The surface this nanobody covers combines a short strand, an exposed loop and a helical stretch where acidic side chains lie beside hydrophobic ones. It belongs to the target, a bacterial DUF1488 domain-containing protein.

Target sequence: MYCEAIHCADTRTIRFAIYPDGLDGPRITAHISEAALRGLEDAPLHDDADLAEACEAHFDCIEAKALERYREAPSRPILLEAEDLSACALPH

Starting nanobody: QLQLVESGGGLVQAGGSLRLSCTASGSVQIMGWFRQGPGKEREFVAYIYWSTGSTYYADSVKGRFTISRDNAKNTLYLQMNSLKSEDTAVYYCAAVARISVLSKVWGKGTRVTVSS

Modelled complex:
Amino acid sequence: MYCEAIHCADTRTIRFAIYPDGLDGPRITAHISEAALRGLEDAPLHDDADLAEACEAHFDCIEAKALERYREAPSRPILLEAEDLSACALPH
Amino acid sequence: QLQLVESGGGLVQAGGSLRLSCTASGSVQIMGWFRQGPGKEREFVAYIYWSTGSTYYADSVKGRFTISRDNAKNTLYLQMNSLKSEDTAVYYCAAVARISVLSKVWGKGTRVTVSS
Repeated sequence: MYCEAIHCADTRTIRFAIYPDGLDGPRITAHISEAALRGLEDAPLHDDADLAEACEAHFDCIEAKALERYREAPSRPILLEAEDLSACALPH
Repeated sequence: QLQLVESGGGLVQAGGSLRLSCTASGSVQIMGWFRQGPGKEREFVAYIYWSTGSTYYADSVKGRFTISRDNAKNTLYLQMNSLKSEDTAVYYCAAVARISVLSKVWGKGTRVTVSS
């Protein structure tokens, strides 16, 4: 499996990208905290592969929130915390 | 690495129709089509957000081209109707992977020639 996300251990975040203006538009870098990802999962996330899988599994909701934050403040860095993802559906 | 395989190009008469396909080797965030005509720069044609199915088209193809997807086959389609000589180009599939910082990935292209 090709690895698509980059874990940033020094900030305890996973880095990803969104494309608010589509394929012809800019790539916007965003981050989601490890804490936010752990809050989306009922089971422990042990390593970088688990964190990347959690991002993949919840990407539709993560992308939607990152796009919302981008549109509210395009010049502000995007960091998603647990509070930002409280409306995302949790698998049970 | 995400890989894209295009097919469906060929020779078609003006006013005719053609359907292009592009299969991705992995999960995608957005897929779309660009084209490059003889002596021209590559230009945007259409894209679709994979999660929502939301579509966007270049003005030059609106009403004539339809982009769609088949999630089960991980395949993008471009239905091209009412083809004109100005649609002659190499058509490139492009995509970005889900949850990635990587740049767009491009297919090798498929040639469409519209004869009068």

All structures and binding effects here come from computation, not measurement. Residues are numbered sequentially along each chain, not by an antibody scheme. Every mutation is in the binder and is made on the best design so far, initially the starting nanobody.

Q: Is the Gly32→Phe + Lys104→Leu design a stronger or weaker binder than the starting nanobody?

A: Far weaker, by prediction. Gly32 grazes target Leu23, while Lys104 rests against that leucine and hydrogen-bonds to its backbone. The new design has no reliable placement. Leucine cannot make that side-chain bond and phenylalanine may crowd the site, so either could be responsible.

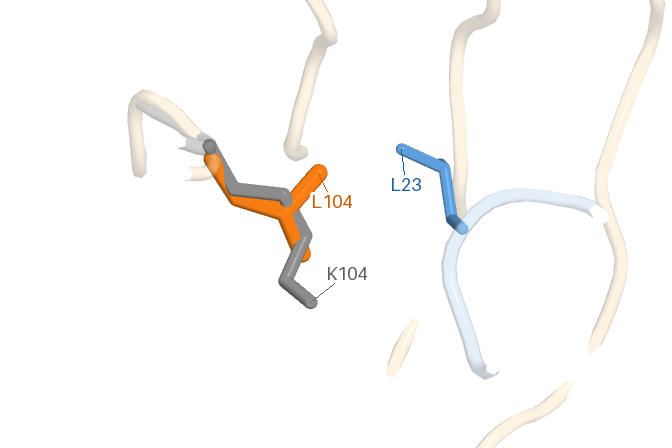
Lys104→Leu near target Leu23, overlaid on the earlier design's pose, with the old side chain gray, the new one orange and the target blue. Only one of the repeated predictions is pictured each time, with dashes for its possible hydrogen bonds; the text follows the consensus of the predictions, so the two can differ.

Q: How does Gly32→Glu + Arg98→Ser stack up against the starting nanobody?

A: Far behind it in predicted binding. Arg98 forms salt bridges with target Glu56 and Asp60 and lies against Phe59. No dependable complex emerges for the mutant. Serine gives up the charge pairing, and Glu32 may put an unwelcome charge beside target Leu23.

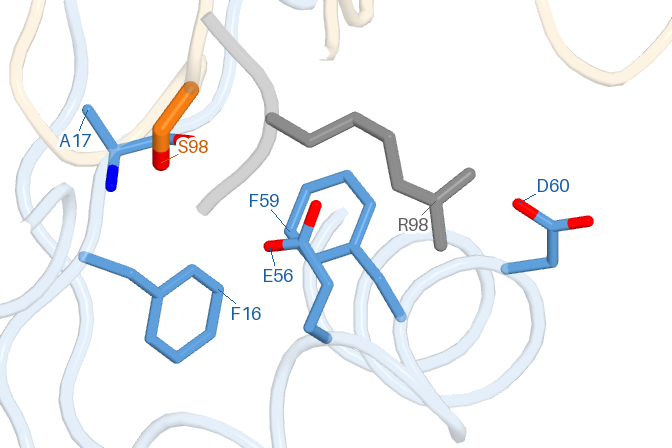
Arg98→Ser on the earlier design's pose, with target Glu56, Phe59 and Asp60.

Q: Does Gln29→Ile + Ser100→Lys still hold onto the target as well as before?

A: No, it is predicted to hold on far less well. Gln29 and Ser100 both hydrogen-bond to the backbone of Ala17 in the target's strand. Isoleucine lacks glutamine's polar tip and lysine needs more room than serine, but the new arrangement is too uncertain to show which matters.

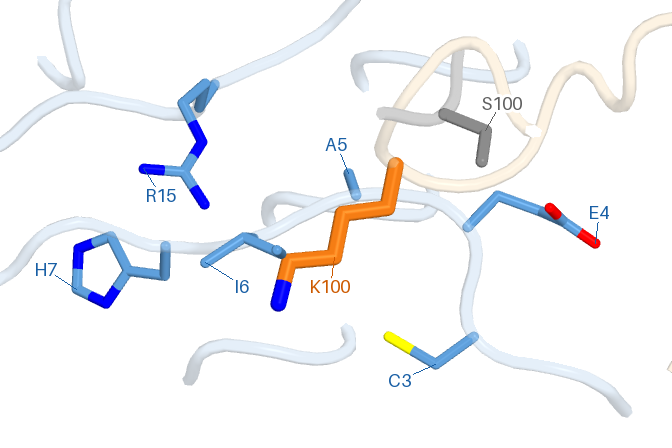
Ser100→Lys on the earlier design's pose, with target Cys3 through His7 and Arg15.

Q: Is Tyr49→Arg + Ser103→Gly predicted to improve on the starting nanobody?

A: Yes, by a large margin. Tyr49 hydrogen-bonds to the target loop's backbone at Tyr19, Pro20 and Gly22. Arg49 keeps the bonds to Tyr19 and Pro20 and adds a salt bridge to target Glu63. Gly103 gives up serine's bond to target Arg27, while binder Gln29 gains a bond to target Tyr19 and Leu102 loses one. Linking loop and acidic helix plausibly explains the gain, though neither mutation is tested alone. Both are carried forward.

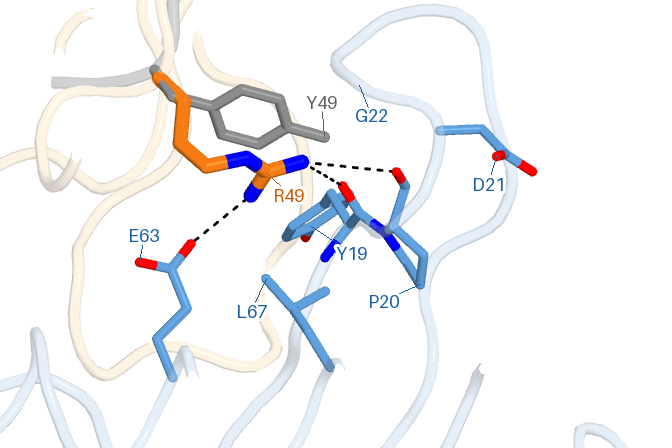
Tyr49→Arg with target Tyr19, Pro20, Gly22 and Glu63.

Q: Compare Arg98→Ile + Lys104→Tyr with the best design so far: which binds more tightly?

A: The best design so far, by a wide predicted margin. Ile98 still touches target Glu56 and Phe59 but loses the salt bridges to Glu56 and Asp60. Tyr104 preserves lysine's contacts with target Leu23 and adds Tyr19. The missing charge at 98 is the likelier cause, although contacts also fade elsewhere, including binder Val101's bond to target Arg27.

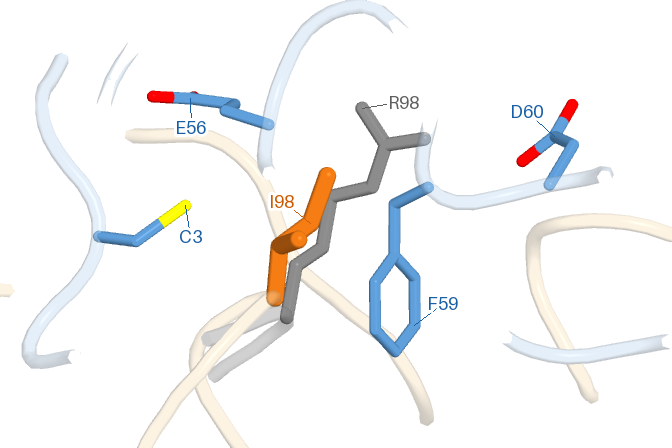
Arg98→Ile with target Glu56, Phe59 and Asp60.

Q: After Ile30→Leu + Arg49→Gln, how well does the nanobody bind?

A: Less well than before, the prediction says. Leu30 meets target Tyr19, Gly22 and Leu23 just as isoleucine does. The shorter, neutral Gln49 only brushes target Glu63 and Leu67, surrendering the salt bridge and the bonds to the loop, which probably explains the decline.

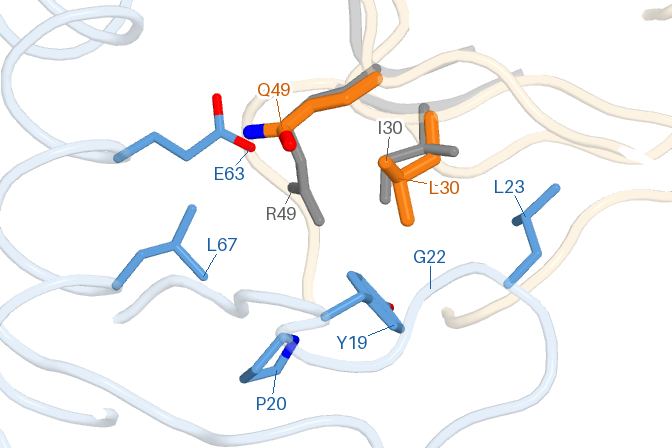
Ile30→Leu + Arg49→Gln with target Tyr19, Pro20, Leu23 and Glu63.

Q: Is Met31→Leu + Arg49→Thr a stronger or weaker binder than the best design so far?

A: Much weaker, as modelled. Met31 has only a glancing contact with target Leu23, whereas Arg49 ties the target's loop to Glu63. The mutant cannot be placed with confidence. Threonine seems too short to span that gap, and Leu31 may also disturb the nanobody itself.

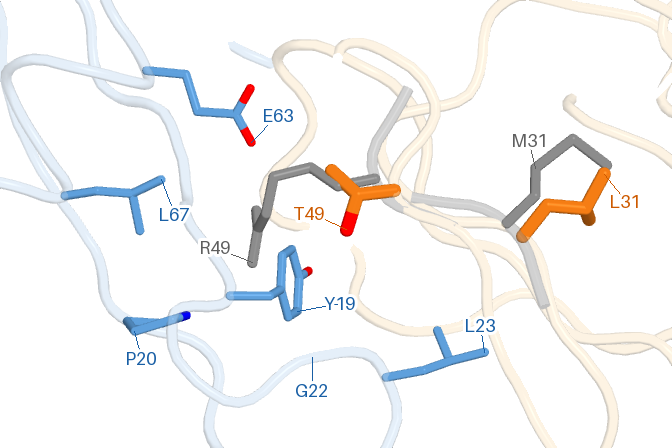
Met31→Leu + Arg49→Thr with target Tyr19, Pro20, Leu23 and Glu63.

Q: How does Ile99→Leu + Leu102→Gly stack up against the best design so far?

A: Roughly level in predicted binding. Like isoleucine, Leu99 sits against target Cys55 and Phe59, though it trades packing at Cys3 and Ala5 for a backbone bond to Ala5. Leu102 hardly reaches the target, so its side chain may have little to contribute. Neither mutation is kept.

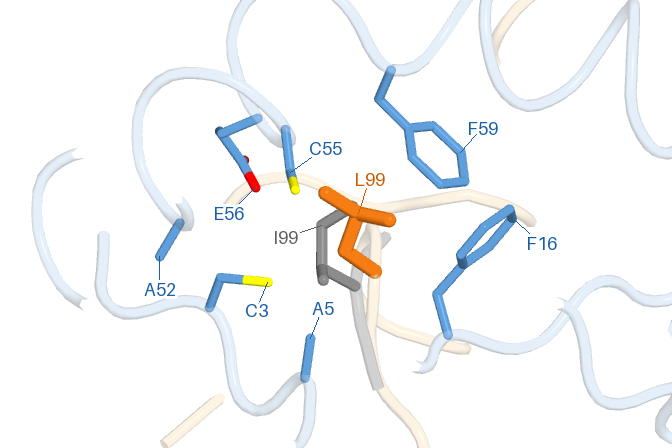
Ile99→Leu with target Cys3, Ala5, Cys55 and Phe59.

Q: Does Ile30→Leu + Ile99→Leu still hold onto the target as well as before?

A: Yes, and it is predicted to hold on better. Leu30 keeps the same loop partners. Leu99 retains target Cys55 and Phe59 and exchanges Cys3 and Ala5 for Ile6, Ala52 and Glu56. A snugger hydrophobic fit may outweigh the hydrogen bonds lost from binder Ser27, Gln29 and Arg49. Each leucine has appeared in another pairing without a gain, so neither earns sole credit. Both are carried forward.

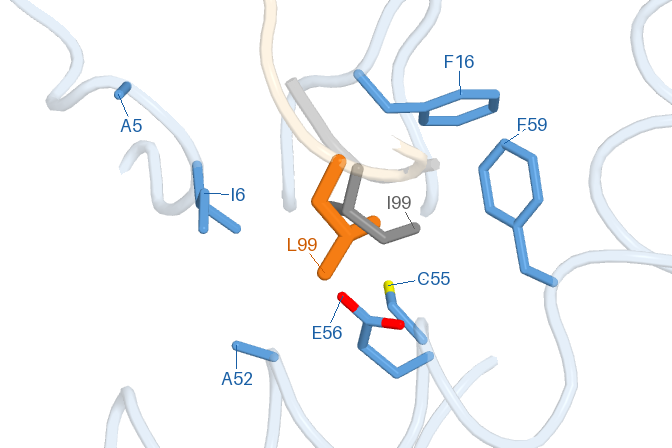
Ile99→Leu with target Ile6, Ala52, Cys55, Glu56 and Phe59.

Q: Is Leu99→Asn + Gly103→Glu predicted to improve on the best design so far?

A: No, they are roughly equal. Asn99 covers less of the target but stays against Cys55 and Phe59 and hydrogen-bonds to the Ala52 backbone. Glu103 makes a salt bridge with target Arg27, which glycine only skims. These polar gains may offset the lost packing. The pair is not adopted.

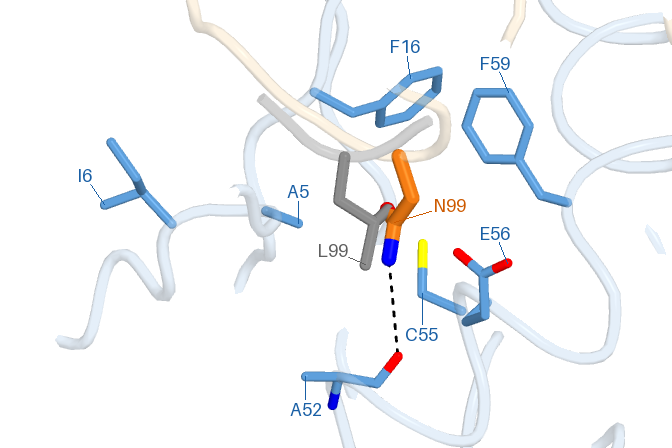
Leu99→Asn with target Ala52, Cys55 and Phe59.

Q: Compare Ser51→Arg + Ala95→Asp with the best design so far: which binds more tightly?

A: The best design so far is predicted to bind far more tightly. Ser51 nestles against target Asp60 and hydrogen-bonds to Glu63, while Ala95 just reaches target Leu23. The mutant finds no convincing position. Arginine may be too bulky despite its complementary charge, or Asp95 may bury a charge.

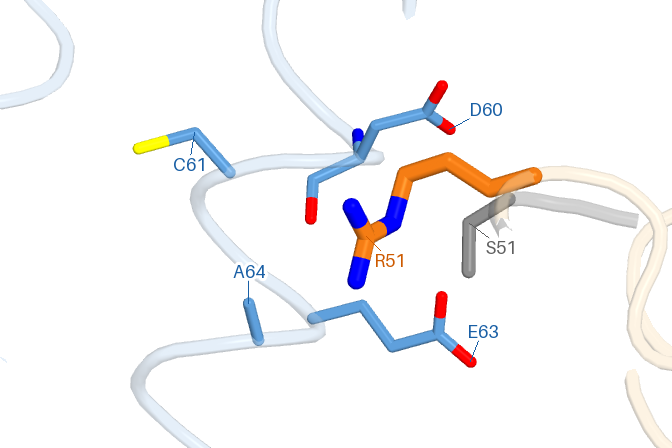
Ser51→Arg on the earlier design's pose, with target Asp60 and Glu63.

Q: After Gln29→Arg + Val101→Leu, how well does the nanobody bind?

A: Far less well, according to the computation. Arg29 keeps glutamine's bond to target Ala17 and adds a salt bridge to Glu63. Leu101 retains valine's contacts with target Arg15, Phe16 and Arg27. However, binder Ser51 loses target Asp60 and Glu63, and binder Phe34 loses target Asp24. The new salt bridge may come at its neighbours' expense.

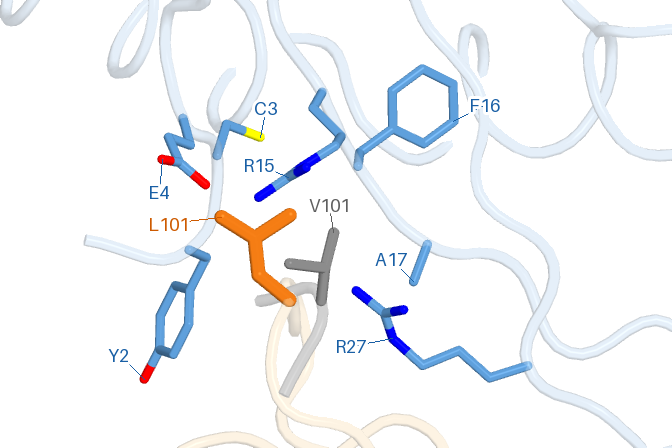
Val101→Leu with target Arg15, Phe16 and Arg27.

Q: Is Leu99→Ile + Ser100→Gly a stronger or weaker binder than the best design so far?

A: Neither, as it is predicted to be about on par. Ile99 keeps target Cys55, Glu56 and Phe59 but lets go of Ile6 and Ala52. Position 100 makes little contact either way. Hydrogen bonds regained by binder Ser27 and Gln29 may balance Arg98's lost salt bridge to target Glu56. Neither mutation is kept.

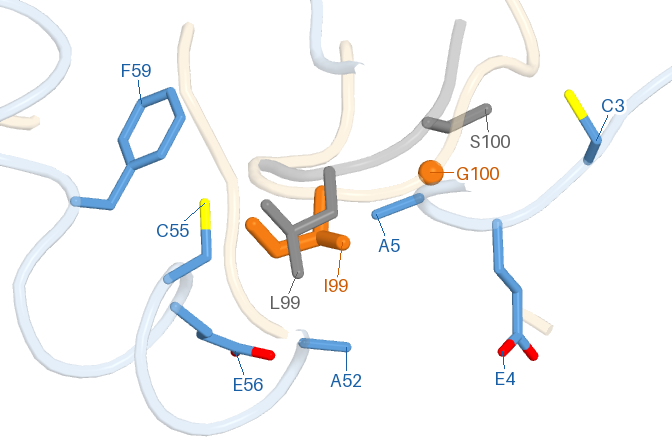
Leu99→Ile + Ser100→Gly with target Cys3, Glu4, Cys55, Glu56 and Phe59.

Q: How does Ser51→Asn + Val96→Ile stack up against the best design so far?

A: Far behind it, as computed. Asn51 preserves serine's contacts with target Asp60 and Glu63, and Ile96 keeps target Tyr19 while adding Leu23. Packing shifts only modestly elsewhere, so the contacts do not explain this large drop.

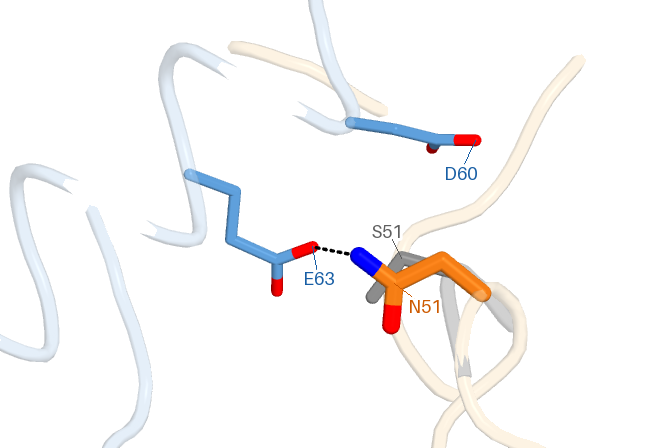
Ser51→Asn with target Asp60 and Glu63.

Q: Does Ser51→His + Arg98→Lys still hold onto the target as well as before?

A: No, its modelled hold is much weaker. His51 hydrogen-bonds to target Asp60 instead of Glu63. Lys98 keeps target Asp60 and Phe59 but loses every contact with Glu56. Arginine's broad, forked tip may engage both acids in a way lysine cannot, though the larger residue at 51 could share the blame.

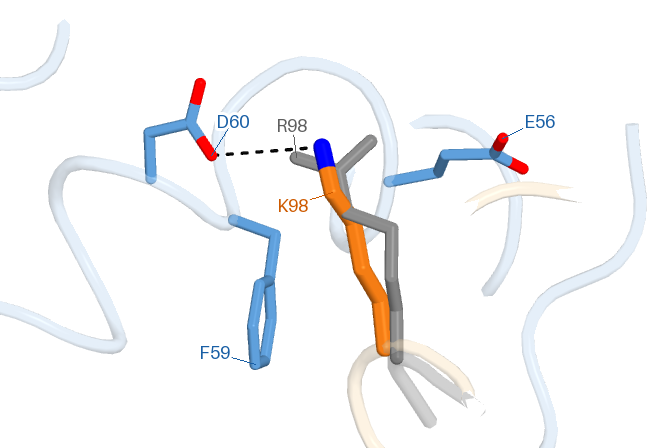
Arg98→Lys with target Glu56, Phe59 and Asp60.

Q: Is Leu99→Val + Val101→Ile predicted to improve on the best design so far?

A: Yes, it is an improvement. The smaller Val99 releases target Ile6 and Ala52, stays against Cys55, Glu56 and Phe59, and adds a backbone hydrogen bond to Glu56. Ile101 keeps valine's partners, target Arg15, Phe16 and Arg27. Between them, Ser100 regains its backbone bond with target Ala17, suggesting that the pair seats this binder loop better. Both are carried forward.

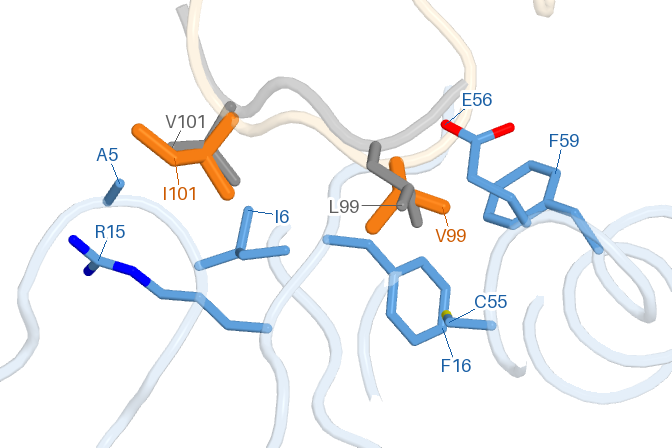
Leu99→Val + Val101→Ile with target Arg15, Phe16, Cys55, Glu56 and Phe59.

Q: Compare Arg49→Lys + Ser51→Ala with the best design so far: which binds more tightly?

A: The best design so far is expected to. Lys49 keeps the positive charge but makes no lasting contact, losing arginine's links to target Tyr19 and Glu63. Ala51 lacks the hydroxyl that bonds to Glu63 and scarcely meets target Asp60. Leaving Glu63 without either partner is a likely cost.

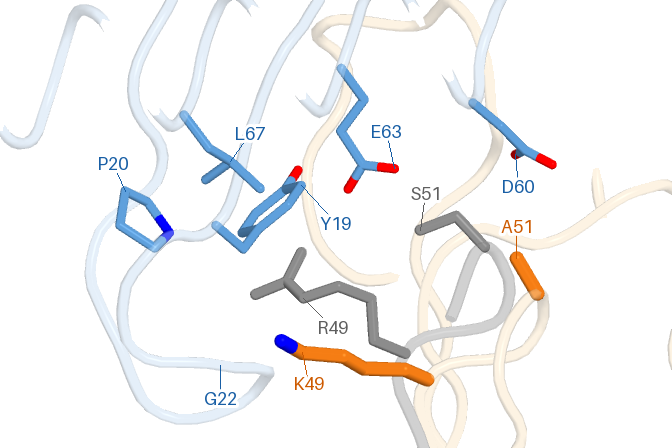
Arg49→Lys + Ser51→Ala with target Tyr19, Asp60 and Glu63.

Q: After Tyr47→Leu + Arg49→Trp, how well does the nanobody bind?

A: Less well than before, by prediction. Tyr47 covers target Gly22 and Leu23, but Leu47 reaches only Gly22. Trp49 also leans on Gly22, replacing arginine's polar links to target Tyr19 and Glu63, and binder Ser51 loses its bond to Glu63. Aromatic bulk apparently does not repay these losses.

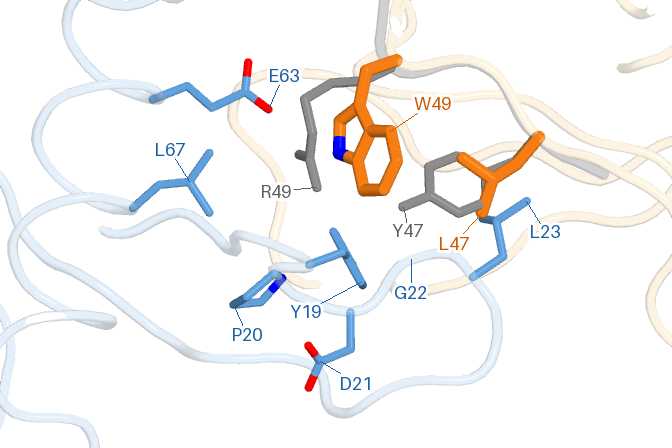
Tyr47→Leu + Arg49→Trp with target Tyr19, Gly22, Leu23 and Glu63.

Q: Is Ala94→Trp + Ala95→Phe a stronger or weaker binder than the best design so far?

A: Far weaker, in the prediction. Both alanines only graze target Leu23, and the mutant yields no trustworthy complex. Large rings at the base of the nanobody's third binding loop may distort it or push the target away.

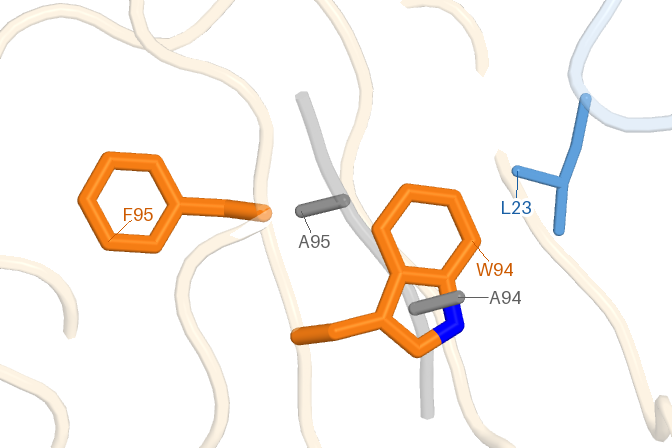
Ala94→Trp + Ala95→Phe with target Leu23.

The best design overall differs from the start by Ile30→Leu + Tyr49→Arg + Ile99→Val + Val101→Ile + Ser103→Gly. It is predicted to bind far better than the starting nanobody, and its interface is modelled with confidence.

Final sequence: QLQLVESGGGLVQAGGSLRLSCTASGSVQLMGWFRQGPGKEREFVAYIRWSTGSTYYADSVKGRFTISRDNAKNTLYLQMNSLKSEDTAVYYCAAVARVSILGKVWGKGTRVTVSS

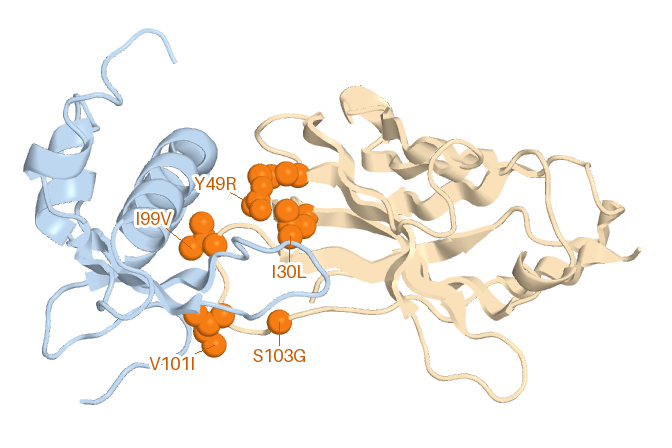
The whole final complex, with the target pale blue, the binder pale orange and the side chains that differ from the start as orange spheres.

Against this target, the predictions favor a binder that meets the acidic helix with well-placed arginines. Binder Arg98 pairs with target Glu56 and Asp60, while Arg49 links target Glu63 to the backbone of Tyr19. Every design that replaces either arginine falls behind, even with lysine. The same holds for the small, polar Ser51 beside the helix and for Gln29, which bonds to the target's strand, although all these comparisons involve paired mutations.

Around target Tyr19, Leu23 and Asp24, the favored binder surface is hydrophobic and aromatic: Leu30, Phe34, Phe44, Tyr47 and Val96, with Lys104 adding a hydrogen bond to the loop's backbone. Binder position 99 tolerates several medium-sized side chains against target Cys55 and Phe59. Valine there does best in combination with Ile101, which lies against target Arg15 and Phe16. Binder positions 102 and 103 appear more forgiving.

The predictions argue against bulk or negative charge at the small binder residues Gly32 and Ala95, bulk at Ala94, and anything larger than serine at 51. They also discourage adding positive charge simply because the helix is acidic, favoring it where the side chain reaches its partner without displacing its neighbours.